# Designing a minibinder against a hydantoinase B/oxoprolinase domain

The target is a hydantoinase B/oxoprolinase domain-containing protein.

Target sequence: MNNVTFGDDTMGYYETIAGGAGAGEGFHGRSGVHTHMTNTRITDPEILESRYPVILREFRLRENSGGGGKWRGGDGVVRSLQFRRPLSLSLLTERRVFAPYGLNGGENGERGLNLLKRKSRTVNLGGKINIAIEPGDILEIRTPGGGGFGTNSI

Starting binder: HLSPLKEAVFRVSRRQAERLRRIMERYYRRLKEEGADALMGRGDGHLIDVGEESDLWANVDSYEKTLIIEFRPKELTPLVRRLLRELVRVARQ

Backbone model:
Amino acid sequence: MNNVTFGDDTMGYYETIAGGAGAGEGFHGRSGVHTHMTNTRITDPEILESRYPVILREFRLRENSGGGGKWRGGDGVVRSLQFRRPLSLSLLTERRVFAPYGLNGGENGERGLNLLKRKSRTVNLGGKINIAIEPGDILEIRTPGGGGFGTNSI
Amino acid sequence: HLSPLKEAVFRVSRRQAERLRRIMERYYRRLKEEGADALMGRGDGHLIDVGEESDLWANVDSYEKTLIIEFRPKELTPLVRRLLRELVRVARQ
């Protein structure tokens, strides 16, 4: 779960960002960029930036965030939004404390991470927080990688 | 060059989480009164972050029932060190 909400008196915005899927017996986990995200259809950069006071700075695979193993966990994503005006931001996310665990000797995926970049400062927001946004703030969300499955053989 | 970051993780009850949030609010007010660089986030995942380099960062989550503290022992001011001790004391009850 990687839910982002922001708004003010005049508007509200919500999106869900995919993490990497866990692996299982006989299959690798799917990476977040390649999964369908219904809510992200309104996040086409041109539409998002025209309707909301944000700039999409980054949206890419979080390379190597999936857990290793015979079957690898999927990679998460990095998504960075820069805000152009004061807003209320709300995050409801998981796997920022405990990593997605691997199965049958597979490695854990990387934990999620929610960073606020304000002026010269970078602050880890944790997983579940409400905070006042200032103009120029950048929210960088790193979604978790999925857990791996099984041990590597020779 | 900053001193190493240390991490402590505690399982906490909802009552402990409520007390931890109040401690964080009290110390945030004191830090701001002294002109210190501090940031507070509120909600289920209540958070305090102190110093431009995050010399102490603490997050209590009422649903996950966790307190996480990350800190640089050699970078703490006396007030921030007292905050750390209060958080640990409550988390260990």

Every structure and binding outcome here is a computed prediction, and none has been measured.

## The strand edge at target Asn130 and its surroundings

The first variant changes binder Arg42 to Asp and Ile68 to Phe. Arg42 makes a backbone hydrogen bond with target Asn130, and Ile68 rests on target Val97. With these substitutions, the binder is predicted to bind about as tightly as its parent, the starting design, which is retained. Asp42 keeps the hydrogen bond, which probably survives the charge reversal because only main-chain atoms form it. Phe68 touches Val97 and also target Arg111, without evident gain.

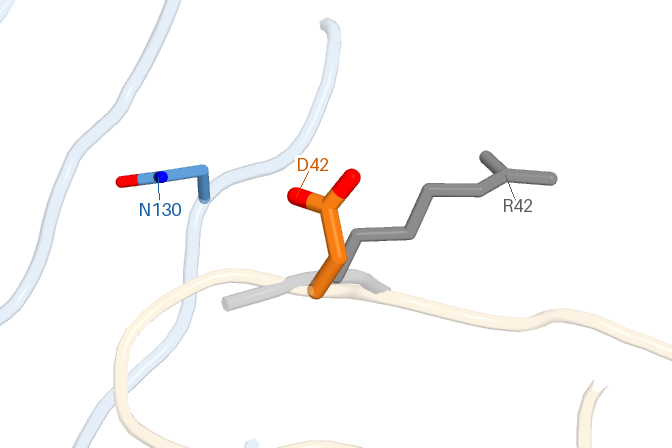
Binder Arg42 to Asp beside target Asn130, with the old side chain gray, the new one orange and the target blue. The close-ups each come from a single predicted structure, whose polar contacts are dashed; the text follows the consensus of the predictions, so the two can differ.

Next come Gly41 to Arg and Gly45 to Ala. Gly41 grazes target Ile129 and Asn130, while Gly45 pairs its backbone with target Lys128. Predicted binding falls sharply. The variant has no reliable docked structure, so its contacts are unknown, but where backbones approach this closely there may be little room for a side chain.

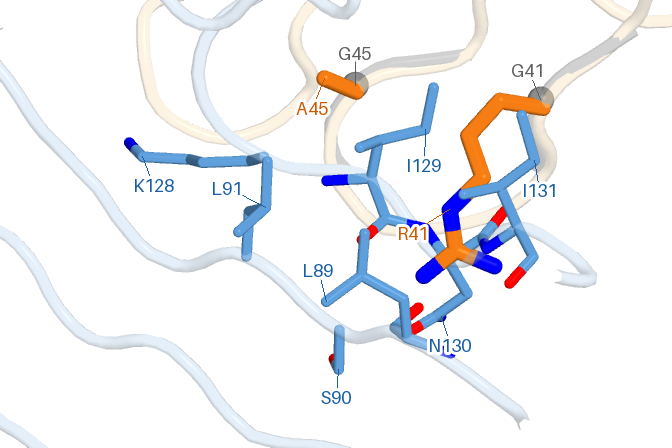
Gly41 to Arg and Gly45 to Ala, overlaid on the parent's pose near target Lys128 to Ile131.

Another variant combines Asp37 to Arg with Glu52 to Gln. Asp37 forms a salt bridge with target Arg121, and Glu52 hydrogen bonds to target Ser120. The computed verdict is a probable impairment, and the binder's placement becomes uncertain. Arg37 would set one positive charge against another, although Gln52 may also contribute.

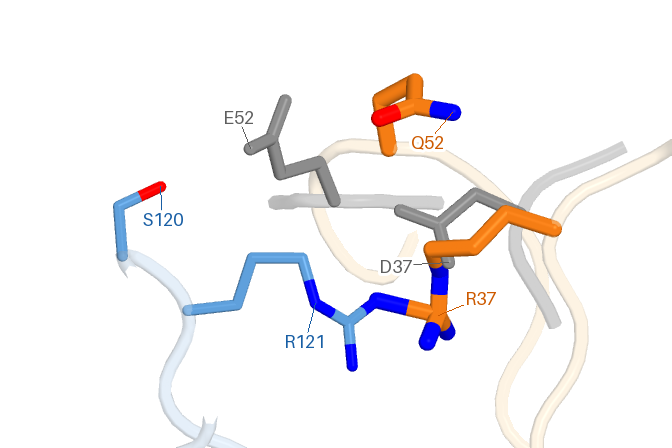
Asp37 to Arg and Glu52 to Gln with target Ser120 and Arg121.

Gly41 to Phe is paired with Asp44 to Asn, in a binder loop that only brushes target Lys128. Incorporating both is expected to reduce affinity greatly. No dependable complex emerges. A ring at position 41 could crowd target Ile129 and Asn130, but its effect cannot be separated from that of Asn44.

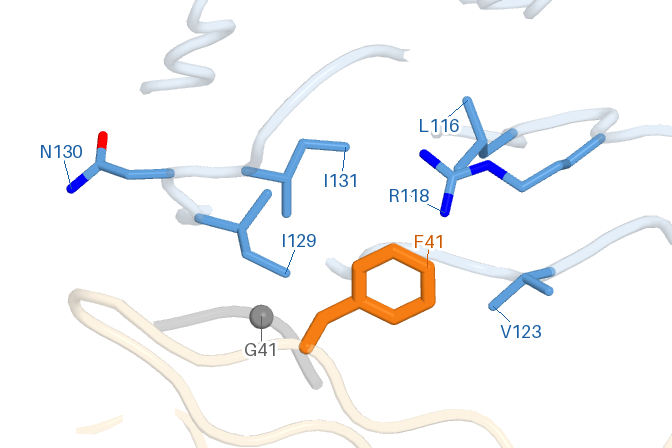
Gly41 to Phe near target Val123, Ile129, Asn130 and Ile131.

Gly41 to Phe returns with Gly51 to Ser, at a loop residue whose backbone hydrogen bonds to target Arg121. In the prediction this change seems to hurt, and the docking is again unresolved. Every variant that enlarges Gly41 fares worse, which suggests a tight space, though each carries a second substitution.

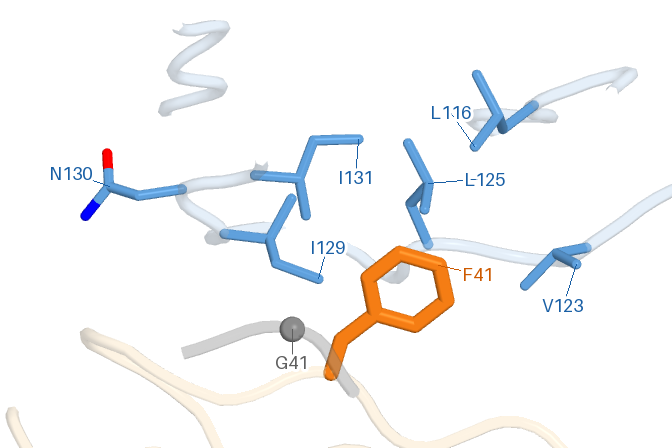
Gly41 to Phe among target Leu125, Ile129, Asn130 and Ile131.

The following variant changes Ala38 to Gly and Asp61 to Asn. Ala38 makes glancing contact with target Arg121, and Asp61 forms a salt bridge with target Lys128. It is predicted to bind less strongly than the parent and lacks a trustworthy pose. Asn removes a negative charge near the lysine, while glycine may loosen the binder's strand.

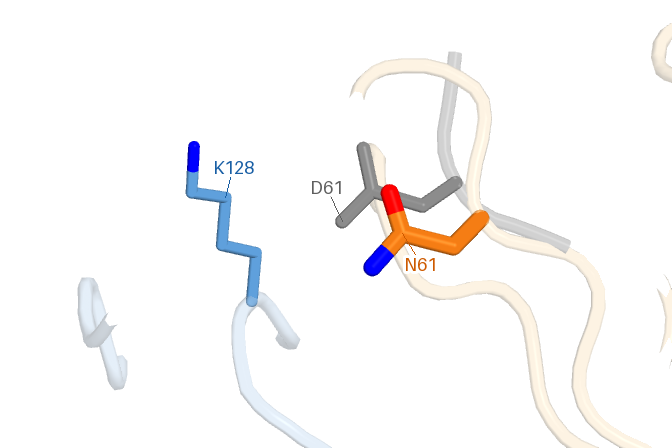
Asp61 to Asn beside target Lys128.

## The nonpolar face from target Val123 to Ile131

Leu39 to Arg and Met40 to Arg alter neighbors on one binder strand. Leu39 lies against target Val123 and Ile131, whereas Met40 just reaches Ile131. With two arginines, the modelled binder appears to bind far less tightly and cannot be placed with confidence. Charged groups probably suit this nonpolar patch poorly, especially with target Arg118 and Arg121 nearby.

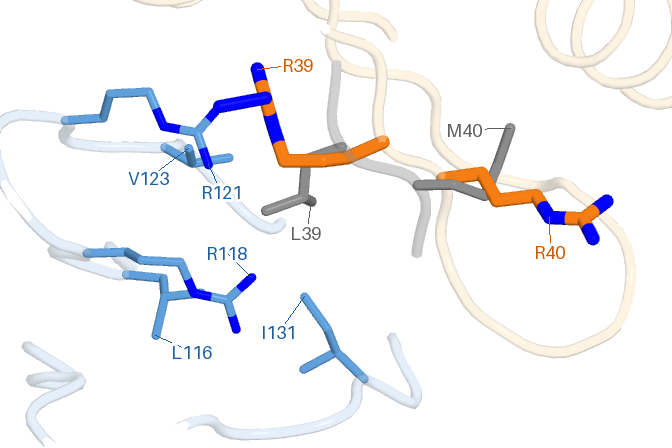
Leu39 to Arg and Met40 to Arg near target Arg118, Arg121, Val123 and Ile131.

Now consider Glu7 to Lys with Leu47 to Ile. Glu7 sits at the fringe of target Arg111, and Leu47 packs against target Leu125 and Ile129. Predicted binding moves upward, and this variant becomes the parent. Ile47 keeps the same partners, and Lys7 brings a like charge close to Arg111, so the contacts do not explain the gain. Isoleucine's preference for strands may help, but neither substitution is tested alone.

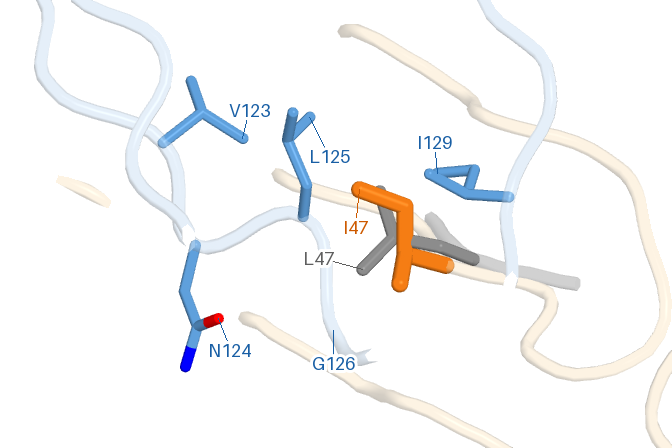
Leu47 to Ile against target Leu125 and Ile129.

## Around target Lys128 and Arg121

Asp61 to Trp and Glu64 to Gln replace two binder residues that form salt bridges with target Lys128; Glu64 also touches target Val97. The predicted result is a severe impairment, with no settled binding position. Losing both acids plausibly leaves the lysine uncompensated, and tryptophan's bulk may add strain.

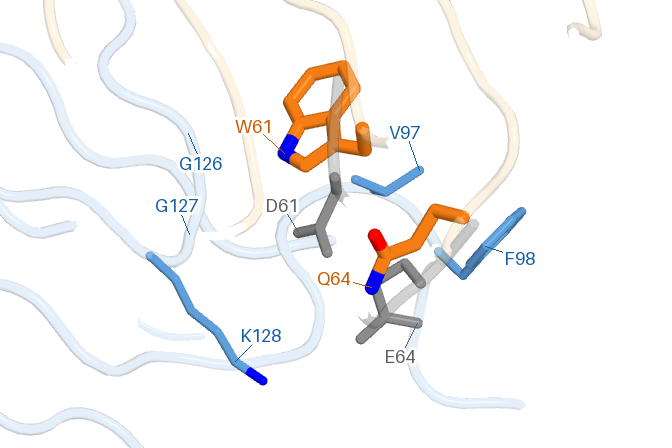
Asp61 to Trp and Glu64 to Gln near target Val97, Phe98 and Lys128.

In the next variant, Asp49 to Gln accompanies Asp61 to Gln. Asp49 holds target Arg121 through a salt bridge and a backbone hydrogen bond, and leans on target Val123; Asp61 pairs with Lys128. These substitutions are expected to lower affinity steeply. The docking is unreliable, perhaps because neutral amides cannot replace the charge attraction at either site.

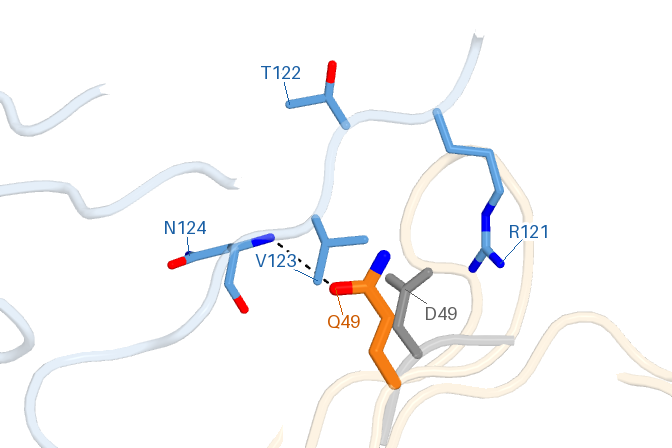
Asp49 to Gln alongside target Arg121 to Asn124.

The same partners of Arg121 and Lys128 are then changed differently, Asp49 to Pro and Asp61 to Asn. The change seems to hurt predicted binding badly, and no convincing complex forms. Both charges are again absent, and proline, lacking a backbone NH, may also disrupt the binder's strand.

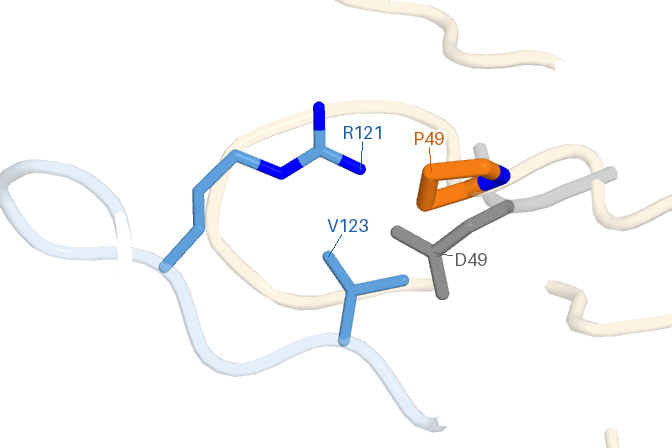
Asp49 to Pro, overlaid on the parent's pose beside target Arg121 and Val123.

Gly43 to Glu and Gly51 to Glu alter two binder loops. Gly43 skims target Lys128 and Asn130, and Gly51 bonds through its backbone to target Arg121. This variant is computed to bind much less strongly than the parent, in no well-defined orientation. Acidic groups evidently do not help just anywhere near these basic residues; the loops may need glycine's small size or unusual backbone angles.

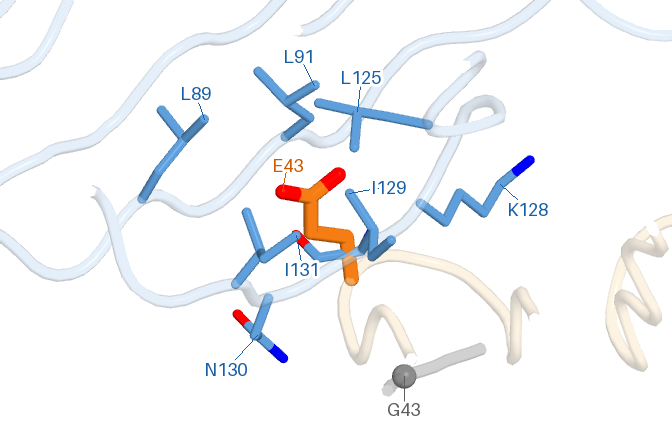
Gly43 to Glu, overlaid on the parent's pose near target Lys128 to Ile131.

## The target's Arg121 strand and the flanking loops

Leu39 to Met is combined with Ser54 to Asn. Leu39 covers target Val123 and Ile131, while Ser54 hardly reaches target Thr122. With this pair, the binder is predicted to bind more tightly, and it becomes the parent. Met39 keeps leucine's contacts and extends to target Arg118 and Arg121, and Asn54 hydrogen bonds to the backbone of Thr122. Gly51 loses its bond to Arg121. A flexible, uncharged chain at 39 may fit where arginine would not, though Asn54 could equally account for the gain.

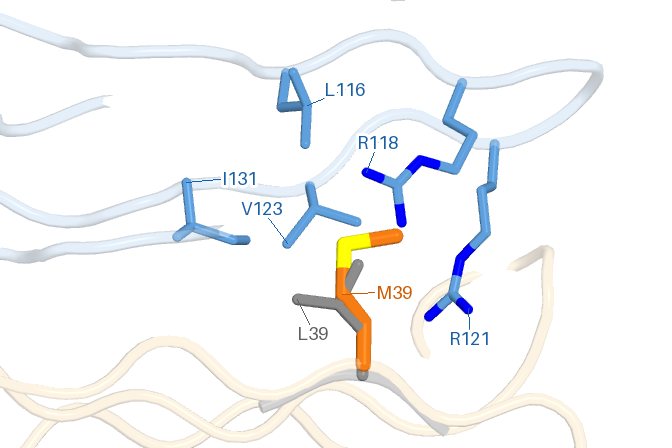
Leu39 to Met among target Arg118, Arg121, Val123 and Ile131.

Arg42 to Val and Glu52 to Tyr follow, at the binder residues that bond to the backbone of target Asn130 and to target Ser120, respectively. Predicted binding drops a long way, leaving the pose in doubt. Position 42 tolerates Asp and both replacements of Glu52 accompany losses, so suspicion falls on Tyr52, although branched valine is not cleared.

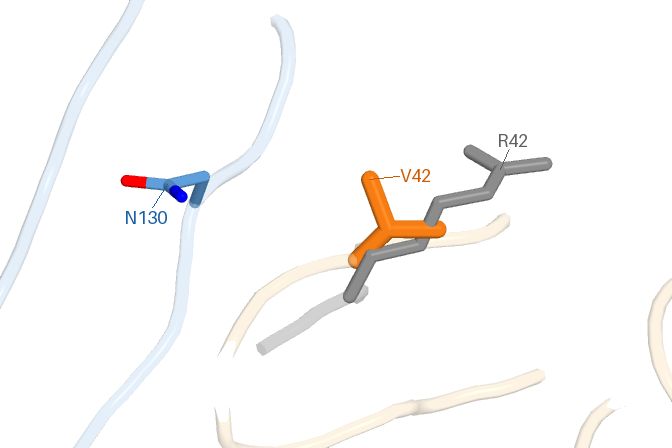
Arg42 to Val beside target Asn130.

Another variant changes Asp44 to Trp and Asp61 to Glu. In the current parent, Asp44 packs against target Lys128 and pairs with its backbone, and Asp61 forms a salt bridge with it. The computed verdict is a probable improvement, and both are carried forward. Trp44 preserves both interactions, perhaps offering the lysine a broader surface. Glu61 gives up the salt bridge, instead touching target Val97 and hydrogen bonding to the backbone of target Gly127. Elsewhere, binder Arg42 gains a hydrogen bond to Asn130, and binder Thr66 leaves target Phe98. The Asp61 bridge thus appears dispensable here, though an acid at 61 may still matter.

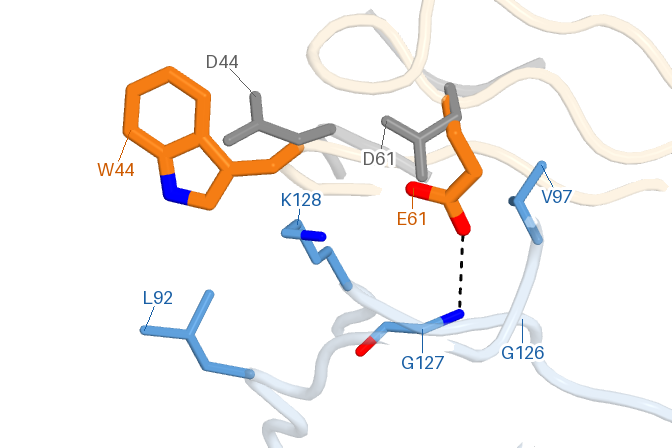
Asp44 to Trp and Asp61 to Glu near target Val97, Gly127 and Lys128.

Arg14 to Ser alters a binder helix residue with no lasting target contact, and Met40 to Ile alters one that merely grazes target Ile131. Incorporating them is predicted to leave affinity about the same, so the parent stands. Ser14 stays clear of the target and Ile40 remains marginal, which probably explains the indifference.

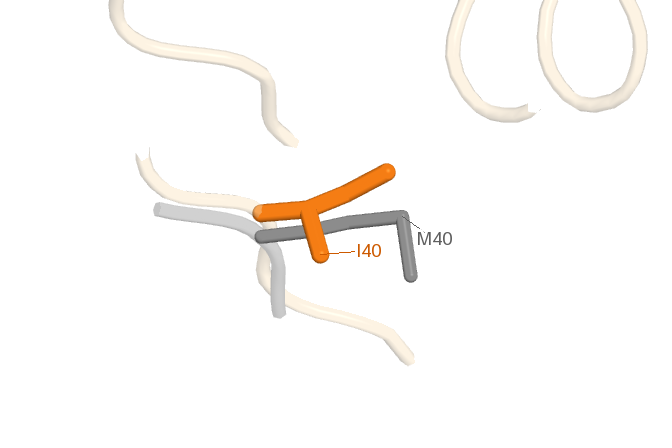
Met40 to Ile, with no target residue near enough to be drawn.

## The assembled interface

The best design carries Glu7 to Lys, Leu39 to Met, Asp44 to Trp, Leu47 to Ile, Ser54 to Asn and Asp61 to Glu. Its interface is confidently modelled, and its predicted binding is far better than that of the starting design.

Final binder: HLSPLKKAVFRVSRRQAERLRRIMERYYRRLKEEGADAMMGRGWGHIIDVGEENDLWANVESYEKTLIIEFRPKELTPLVRRLLRELVRVARQ

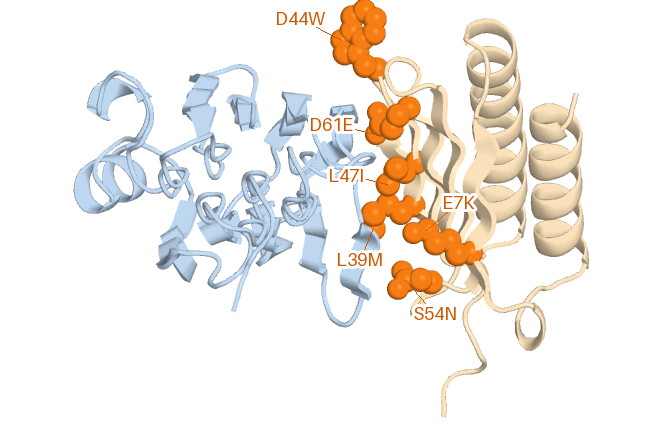
The final complex, with the target pale blue, the binder pale orange and the side chains that differ from the start as orange spheres.

## What the target wants

The predictions favor backbone pairing with target Lys128 and Asn130 through binder positions 42, 44 and 45. Beside this edge they favor uncharged, nonpolar side chains: Met39 over target Val123 and Ile131, and Ile47 on target Leu125 and Ile129.

They also favor acids facing the target's basic residues, with Asp37 and Asp49 at Arg121 and Glu64 at Lys128, against which Trp44 and Tyr63 pack. Binder Glu52 hydrogen bonds to target Ser120, while Asn54, Trp57 and Glu61 bond to the target backbone at Thr122, Asn124 and Gly127.

The changes to avoid appear to be enlarging binder glycines 41, 43, 45 and 51, placing positive charge at 37 or 39, and removing the acids at 49, 52, 61 and 64. Because every substitution comes in a pair, each single-position preference remains an inference.